# Reading a nanobody interface on a PaaI family thioesterase

The surface this nanobody covers on its target, a PaaI family thioesterase, is assembled from separate stretches of chain. One side consists of the N-terminal loop with the helix and strand that follow it, and the other of a later helix that runs through a short loop into another strand. All the structures and binding outcomes here are computed, and none is measured.

Target sequence: MAVEPSGYAGPLDRTLGLVVTEASDREVVAEIEVTAKLMQAYGIVHGGVYCAINETVCSMGAALTVGLEHQVVGVSNHTRFIRAVREGRLTARARPVDRVGDHVTWQATITDDRGRVAAEGTVNLLRLTPQGAPEPATGRAAGSSAAG

Starting nanobody: EVQLVESGGGLVQPGGSLRLSCAASGRTFNIFAMAWYRQAPGKGRELVAGIVFKSSTYYADSVKGRFTISRDNAKNTLYLQMNSLRPEDTAVYYCAALSYWGPGFTLGNPRGYDYWGQGTLVTVSS

Folding the sequences together gives this model.
């Protein structure tokens, strides 16, 4: 049974339909069609979808920043919801903000197909090297958005 | 899904060159990362070189400047040009591929790859 070819970053992204179109240590771009499965109960895109988009694009950018011989894990994701969206296509563009040692910060802006900002966010990530690197300074591993 | 077949291994003298190929078939459109690994007798698999997305490359320190990874997307084929070969390069070389990236993925963790070839033997010896 063939799976449609795509640029999906991972299984959640595939489920949502989020396709990465550009990826480098300077910018990550992704697109997603607004479909019924993305809706919250009142027919606008669920805020959690924007969080998931920002997590993926910022995490990928951070991974490319630190080099893929290292793992990254998410520490925090702060996403603001700015404009309701009911249809069309969303575009996410993520850019680096800062890096201090093992701490990497990226930000993303998500726009609708008219170029209006629907959401924006900042994701803080931690480089892990070697395996078994210390947990984030907060000590709250369960609060992390890191992939397992 | 994706099938990987390596070729190009053989016996070569120290200082020589060899070019490995890995032909990918099946659903190859969305391969996020491909890599060459090697395994010497009695040792674990180690990353040699990787290529991510369309053009981002990585090399193990032991092969930098001597090996070049490249990918022909039209032919779905991964290459490893190995120059200035040394006896310590003797190993079975494996091609690996990953369709989906996740934040926990590293090129250096063999468990992070979905697909593996059967390997091709490179022997560097007088």
């Amino acid at each position: 049974m063939a799976v449609e070819p795509s640029g999906y970053a991972g299984p959640l992204d595939r489920t949502l339909g989020l396709v990465v179109t550009e990826a480098s240590d300077r910018e990550v771009v992704a697109e997603i069609e607004v479909t019924a499965k993305l809706m919250q109960a009142y027919g606008i895109v669920h805020g959690g979808v924007y969080c998931a988009i920002n997590e993926t694009v910022c995490s990928m950018g951070a991974a490319l920043t630190v080099g893929l011989e290292h793992q990254v894990v998410g520490v925090s994701n702060h996403t603001r919801f700015i404009r309701a969206v009911r249809e069309g296509r969303l575009t996410a563009r993520a850019r680096p903000v800062d890096r201090v040692g093992d701490h990497v910060t990226w930000q993303a802006t998500i726009t609708d197909d008219r170029g209006r900002v629907a959401a924006e966010g900042t994701v803080n990530l931690l480089r892990l090297t070697p395996q078994g690197a210390p947990e984030p300074a907060t000590g709250r591993a369960a609060g992390s958005s890191a992939a397992g | 899904e994706v099938q990987l077949v390596e070729s190009g291994g053989g016996l070569v003298q120290p200082g020589g060159s060899l070019r490995l190929s890995c032909a990918a078939s099946g659903r190859t459109f969305n391969i996020f990362a491909m890599a060459w690994y090697r395994q010497a007798p009695g040792k674990g698999r180690e990353l040699v070189a990787g290529i991510v997305f369309k053009s981002s490359t990585y090399y193990a320190d032991s092969v930098k400047g001597r090996f070049t990874i490249s990918r022909d997307n039209a032919k779905n084929t991964l290459y490893l040009q190995m120059n200035s070969l040394r006896p310590e390069d003797t190993a079975v070389y494996y091609c690996a591929a990953l369709s989906y990236w996740g934040p926990g993925f590293t090129l250096g963790n063999p468990r992070g790859y979905d697909y593996w070839g059967q390997g091709t033997l490179v022997t560097v010896s007088s």

Residues are numbered sequentially along each chain, without an antibody numbering scheme. Each variant makes one edit to the running best and is compared with it.

## CDR3 and the target's short loop

When G to N at position 108 is applied in CDR3, contact with the target is predicted to strengthen greatly. The starting design has no reliable placement on the target, whereas this variant settles with its N108 against the target's E69. Asparagine offers a polar side chain to an acidic neighbor and has less backbone freedom than glycine, so it may also steady the loop. With no earlier pose to compare, that remains a guess. The edit is carried forward.

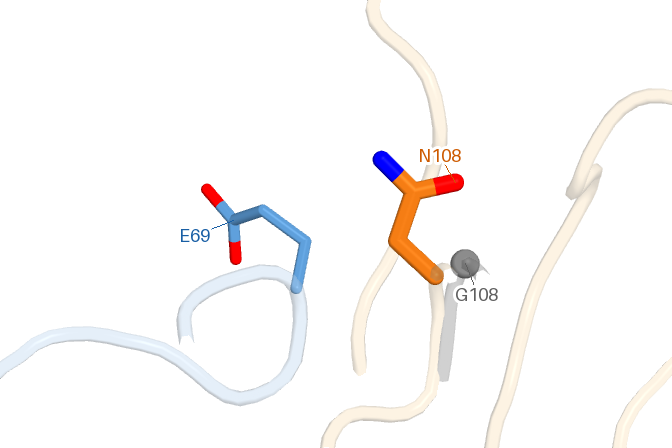
G to N at binder position 108 beside target E69, with the old side chain in gray, the new one in orange and the target in blue. Each close-up shows one of several predicted models, with close polar atoms joined by dashes; only those that persist from model to model count as bonds in the text.

Carrying T to L at position 106, the binder is expected to bind far less well than the running best. In CDR3, T106 hydrogen bonds to the backbone of the target's L68, E69 and H70 and rests on Q71. Leucine still touches target E69, H70 and Q71, but it has no hydroxyl for those bonds, which probably explains the loss. Elsewhere, the binder's F32 leaves target G7 and Y8, and its Y58 leaves target E69. Threonine stays.

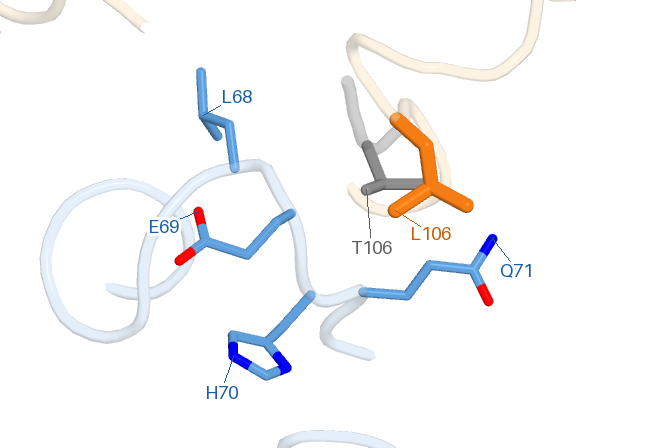
T to L at binder position 106, with target L68, E69, H70 and Q71.

## CDR1 and CDR2 on the N-terminal region

According to the structural model, N to D at position 30 increases binding to the target. The CDR1 asparagine only grazes the target's S6, while aspartate forms a salt bridge with the target's R14, on a helix. The two side chains are almost the same size, so the added negative charge is the likely source of the gain. D30 joins N108 in the running best.

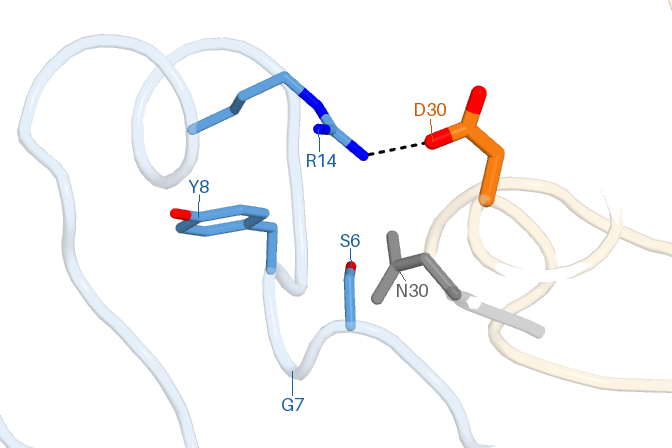
N to D at binder position 30, with target S6, G7, Y8 and R14.

In the variant with F to Y at position 53, the binder's predicted hold on the target is much weaker. This CDR2 phenylalanine lies against the target's P5 and its strand residues V20, T21 and E22. Tyrosine keeps P5 and V20 but trades the rest for target S6 and G7. The pose moves, and the binder's K54 loses its hydrogen bond to the backbone of target T21. The added hydroxyl seems not to fit where the plain ring sits, and the edit is dropped.

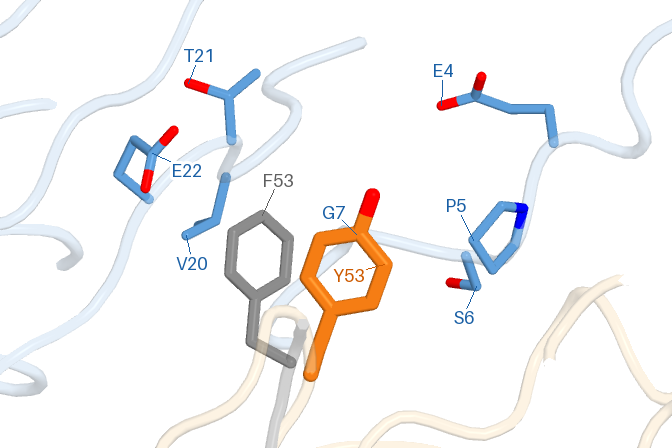
F to Y at binder position 53, with target E4 through G7 and V20 through E22.

## CDR3 along the strand and helix

When G to L at position 104 is applied, modelled binding weakens sharply. The binder's G104 uses its backbone to hydrogen bond with the target's Q71 and the backbone of V72. Leucine keeps the Q71 bond and leans on target Q71 and V73, but the V72 bond passes to the binder's P103. Farther away, binder F29 loses its backbone bond to target S6, and binder F32 leaves target G7 and Y8. Glycine probably lets the loop lie close along the strand without disturbing CDR1, and it is retained.

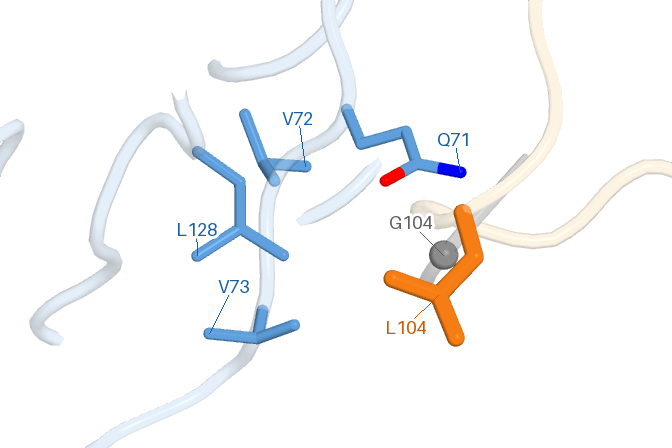
G to L at binder position 104, with target Q71, V72, V73 and L128.

With P to T at position 103, the binder is impaired in predicted binding relative to the running best. Proline sits against S59 on a target helix, while threonine hydrogen bonds to that serine and touches target V73. These contacts look reasonable and do not explain the decline. One possibility is that proline's restraint on the loop is worth more than the new bond. P103 stays.

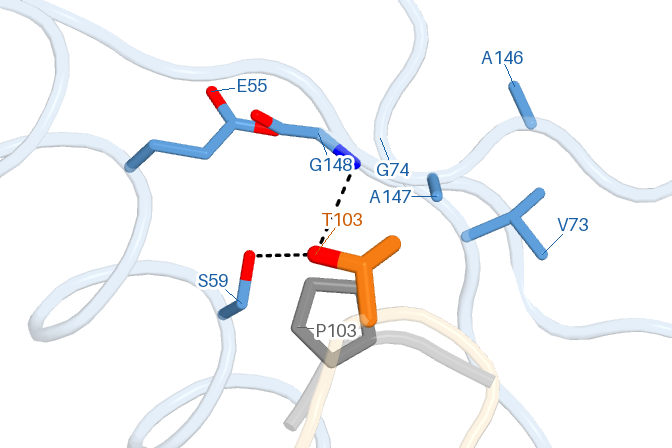
P to T at binder position 103, with target residues including E55, S59, V73 and G74.

## CDR1 and CDR2 around the N-terminal loop

In the structural model, F to Y at position 32 greatly decreases binding. The binder's F32 spans the target's G7, Y8 and A9 and reaches M60 on the later helix. Tyrosine retains only G7, and the binder shifts, breaking the hydrogen bonds from its F29 to target S6 and from its Y100 to target R14. A hydroxyl is probably hard to accommodate in this fairly nonpolar spot. The running best keeps F32.

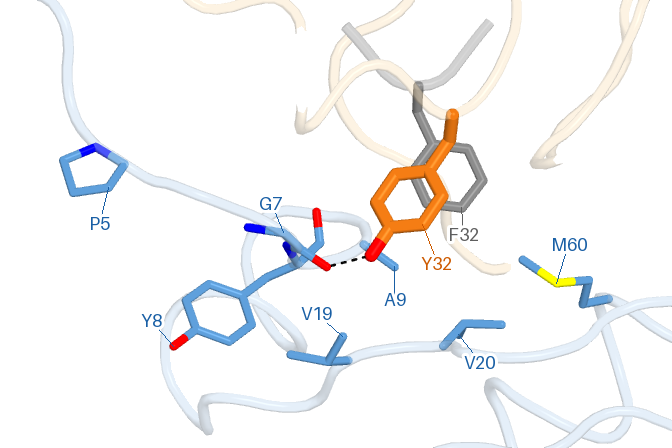
F to Y at binder position 32, with target residues including G7, Y8, A9 and M60.

In the variant with T to V at position 28, the computed hold on the target is far weaker. T28 in CDR1 only brushes the target's M1 and A2, yet with valine the binder has no dependable pose. Valine has nearly the same shape as threonine, with a methyl replacing the hydroxyl, and such faint contacts do not explain so large an effect. The edit is discarded.

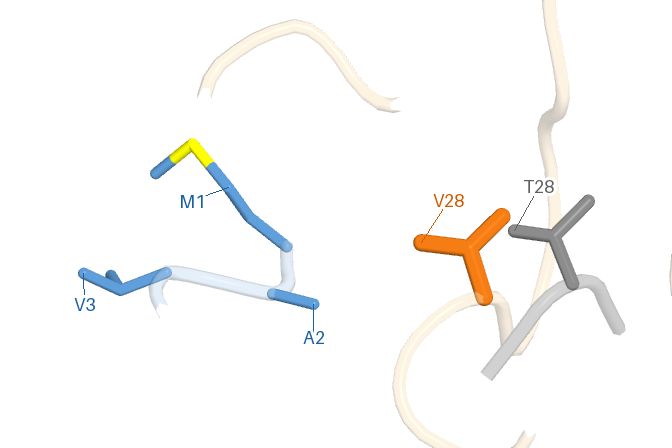
T to V at binder position 28, with target M1, A2 and V3.

Once F to Q at position 53 is applied, contact with the target is expected to weaken greatly. Glutamine gives up the ring's contacts with target P5, V20, T21 and E22, and instead touches target V3 and E4, hydrogen bonding to the E4 backbone. The binder moves, and its D30 loses the salt bridge to target R14. Taken with the tyrosine result, this suggests that the site prefers a wholly nonpolar ring, since both more polar replacements displace the binder. F53 remains.

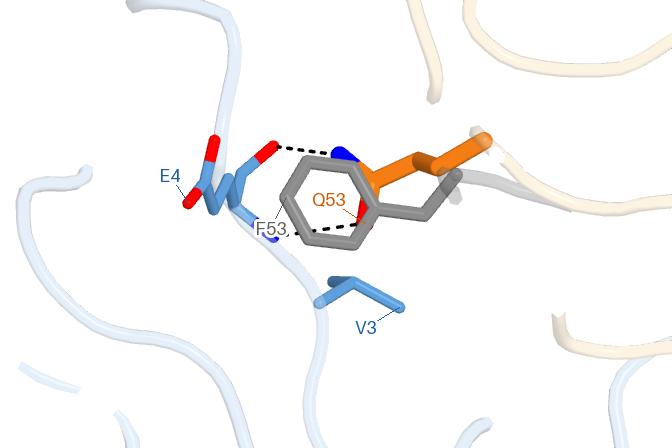
F to Q at binder position 53, with target V3 and E4 and the old binder laid onto the new pose.

Carrying F to R at position 32, the binder falls far below the running best in predicted binding. Like tyrosine, arginine holds on to target G7 alone, giving up Y8, A9 and M60. The pose changes, and the binder's F29 and K54 lose their bonds to the target backbone. A flexible, charged side chain appears to be a poor substitute for a flat, nonpolar one here, so F32 is kept.

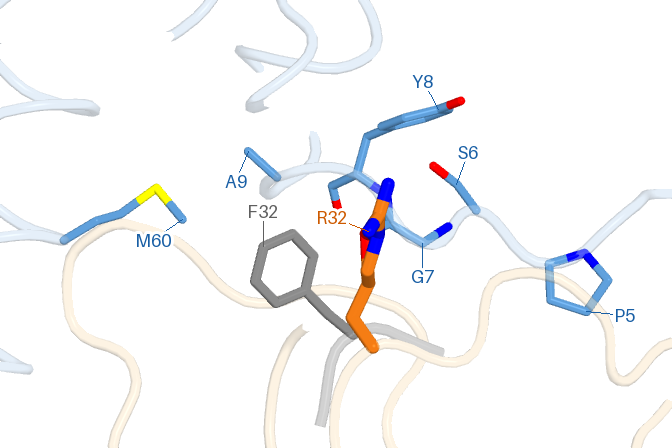
F to R at binder position 32, with target P5 through A9 and M60.

## The tyrosines of CDR2 and CDR3

According to the model, Y to V at position 58 decreases binding by a wide margin. The CDR2 tyrosine covers the target's L68 and E69, whereas valine reaches only E69 and the binder sits differently. Valine is hydrophobic but probably too short to replace the ring against L68. Y58 stays.

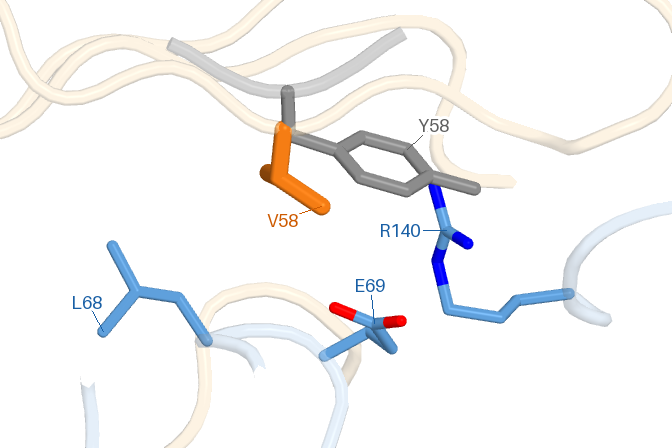
Y to V at binder position 58, with target L68, E69 and R140.

In the variant with Y to R at position 100, the binder's modelled grip is much weaker. Y100 in CDR3 lies along the target's Y8, A9, G10 and P11 and hydrogen bonds to the target's R14. With arginine, no trustworthy pose emerges. The likely costs are the loss of the ring's broad packing surface and a positive charge placed near R14. The edit is not kept.

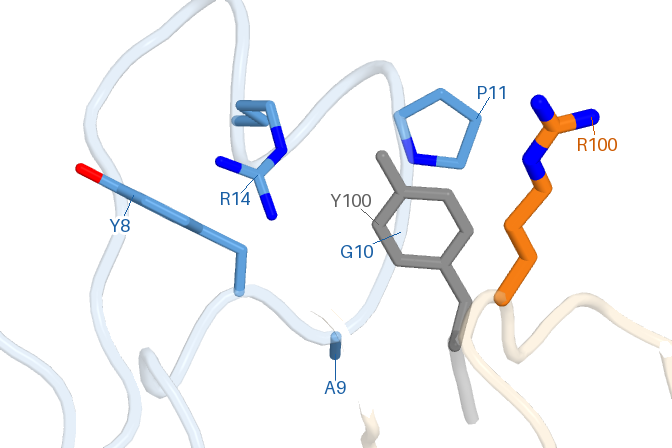
Y to R at binder position 100, with the variant laid onto the earlier design's pose beside target Y8 through P11 and R14.

## CDR3 against the short loop's backbone

When L to I at position 107 is applied, predicted binding weakens sharply. Either residue rests on the target's L68 and pairs with its backbone, so the local contacts do not explain the result. The binder as a whole moves, however, taking its F29 off target S6 and its F32 off target G7 and Y8. Isoleucine branches closer to the backbone than leucine, which may alter the loop enough to tilt the binder. L107 is retained.

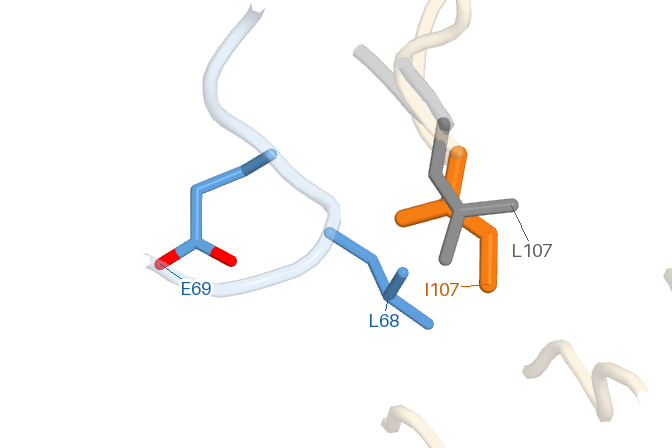
L to I at binder position 107, with target L68 and E69.

Carrying T to N at position 106, the binder is heavily impaired in computed binding compared with the running best. Asparagine touches the target's E69, H70 and Q71, as leucine does, and likewise makes none of threonine's hydrogen bonds to the loop backbone. Polarity alone therefore seems insufficient, and the position of the donor probably matters. The edit is dropped.

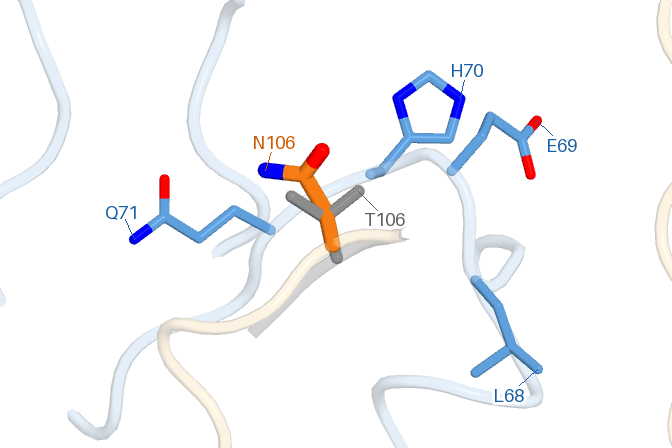
T to N at binder position 106, with target L68, E69, H70 and Q71.

The model indicates that T to K at position 106 greatly decreases binding. Where threonine bonds to the target's loop backbone, lysine leaves the binder without a credible pose, even though the acidic target E69 might seem an inviting partner. Nonpolar, amide and charged replacements all fare poorly, which points to a need for a short side chain with a well-placed hydroxyl. T106 stays.

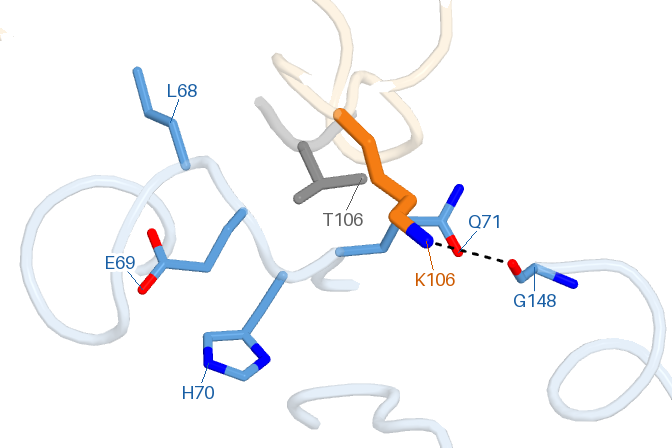
T to K at binder position 106, with target L68 through Q71 and G148.

## The CDR1 edge

In the variant with T to Y at position 28, the predicted hold on the target is weaker. Threonine's light touch on target M1 and A2 gives way to no lasting contact. The binder gains hydrogen bonds from its D30 to target S6 and from its G102 to target A9, but loses the backbone bond between its F29 and target S6. As valine also lowers predicted binding, T28 may help shape CDR1, although its target contacts cannot establish that. Threonine is kept.

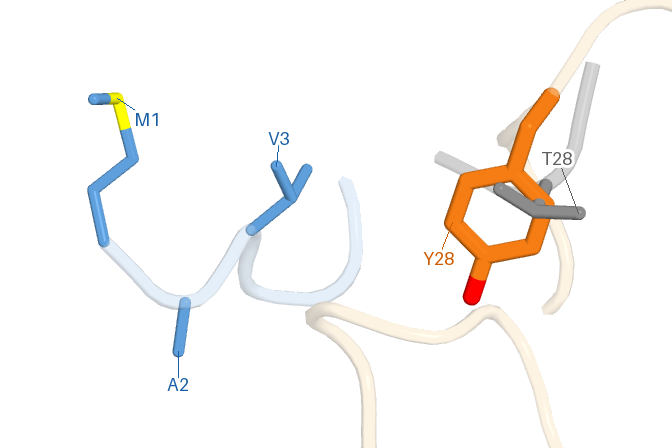
T to Y at binder position 28, with target M1, A2 and V3.

When F to E at position 29 is applied, binding is expected to remain about the same. The binder's F29 pairs backbone to backbone with the target's S6, and glutamate preserves that pairing while adding further backbone hydrogen bonding to S6. Because the contact runs through the main chain, the side chain probably matters little. With no clear gain, the running best keeps F29.

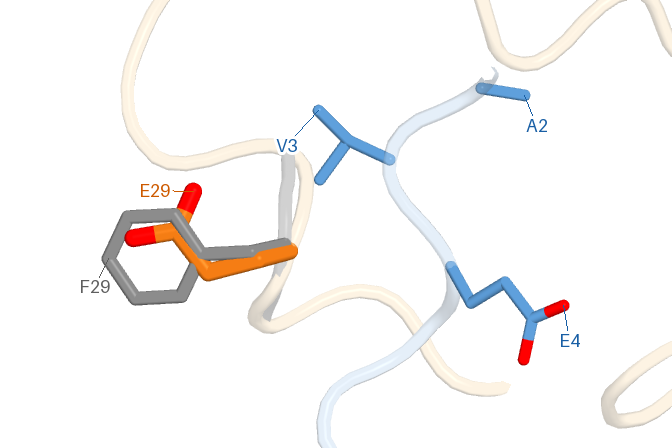
F to E at binder position 29, with target A2, V3 and E4.

## The whole interface

The best design overall carries G to N at position 108 and N to D at position 30. It is predicted to bind far better than the starting nanobody, with moderate confidence in the modelled interface.

Final sequence: EVQLVESGGGLVQPGGSLRLSCAASGRTFDIFAMAWYRQAPGKGRELVAGIVFKSSTYYADSVKGRFTISRDNAKNTLYLQMNSLRPEDTAVYYCAALSYWGPGFTLNNPRGYDYWGQGTLVTVSS

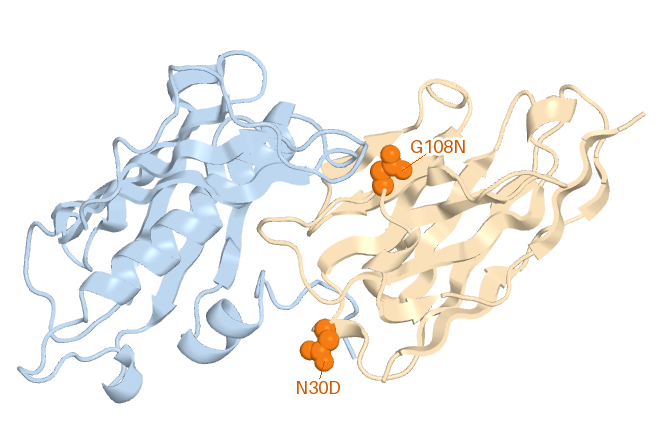
The whole final complex, with the target in pale blue, the binder in pale orange and the changed side chains, D30 and N108, as orange spheres.

On the N-terminal side of this target, the predictions favor plain phenylalanine rings at binder positions 32 and 53, the first spanning target G7 through A9 and M60, the second lying on target P5 and V20 through E22. They also favor aspartate at position 30 and tyrosine at position 100, both engaging the target's R14.

Around the target's short loop and its flanking helix and strand, they favor a CDR3 that fits closely and bonds to the backbone: proline at 103, glycine at 104, threonine at 106, leucine at 107 and asparagine at 108. The binder's Y58 adds a ring against target L68 and E69. In CDR1, position 29 tolerates glutamate, while position 28 does best as threonine despite its slight contact.

The predictions argue against polar additions at positions 32 and 53, bulk at 104 or 106, a short side chain at 58 and arginine at 100. Even similar-looking substitutions, such as isoleucine at 107, can move the whole binder, and new contacts need not compensate: the binder's W101 gains packing on target M60 in several variants whose predicted binding is far worse.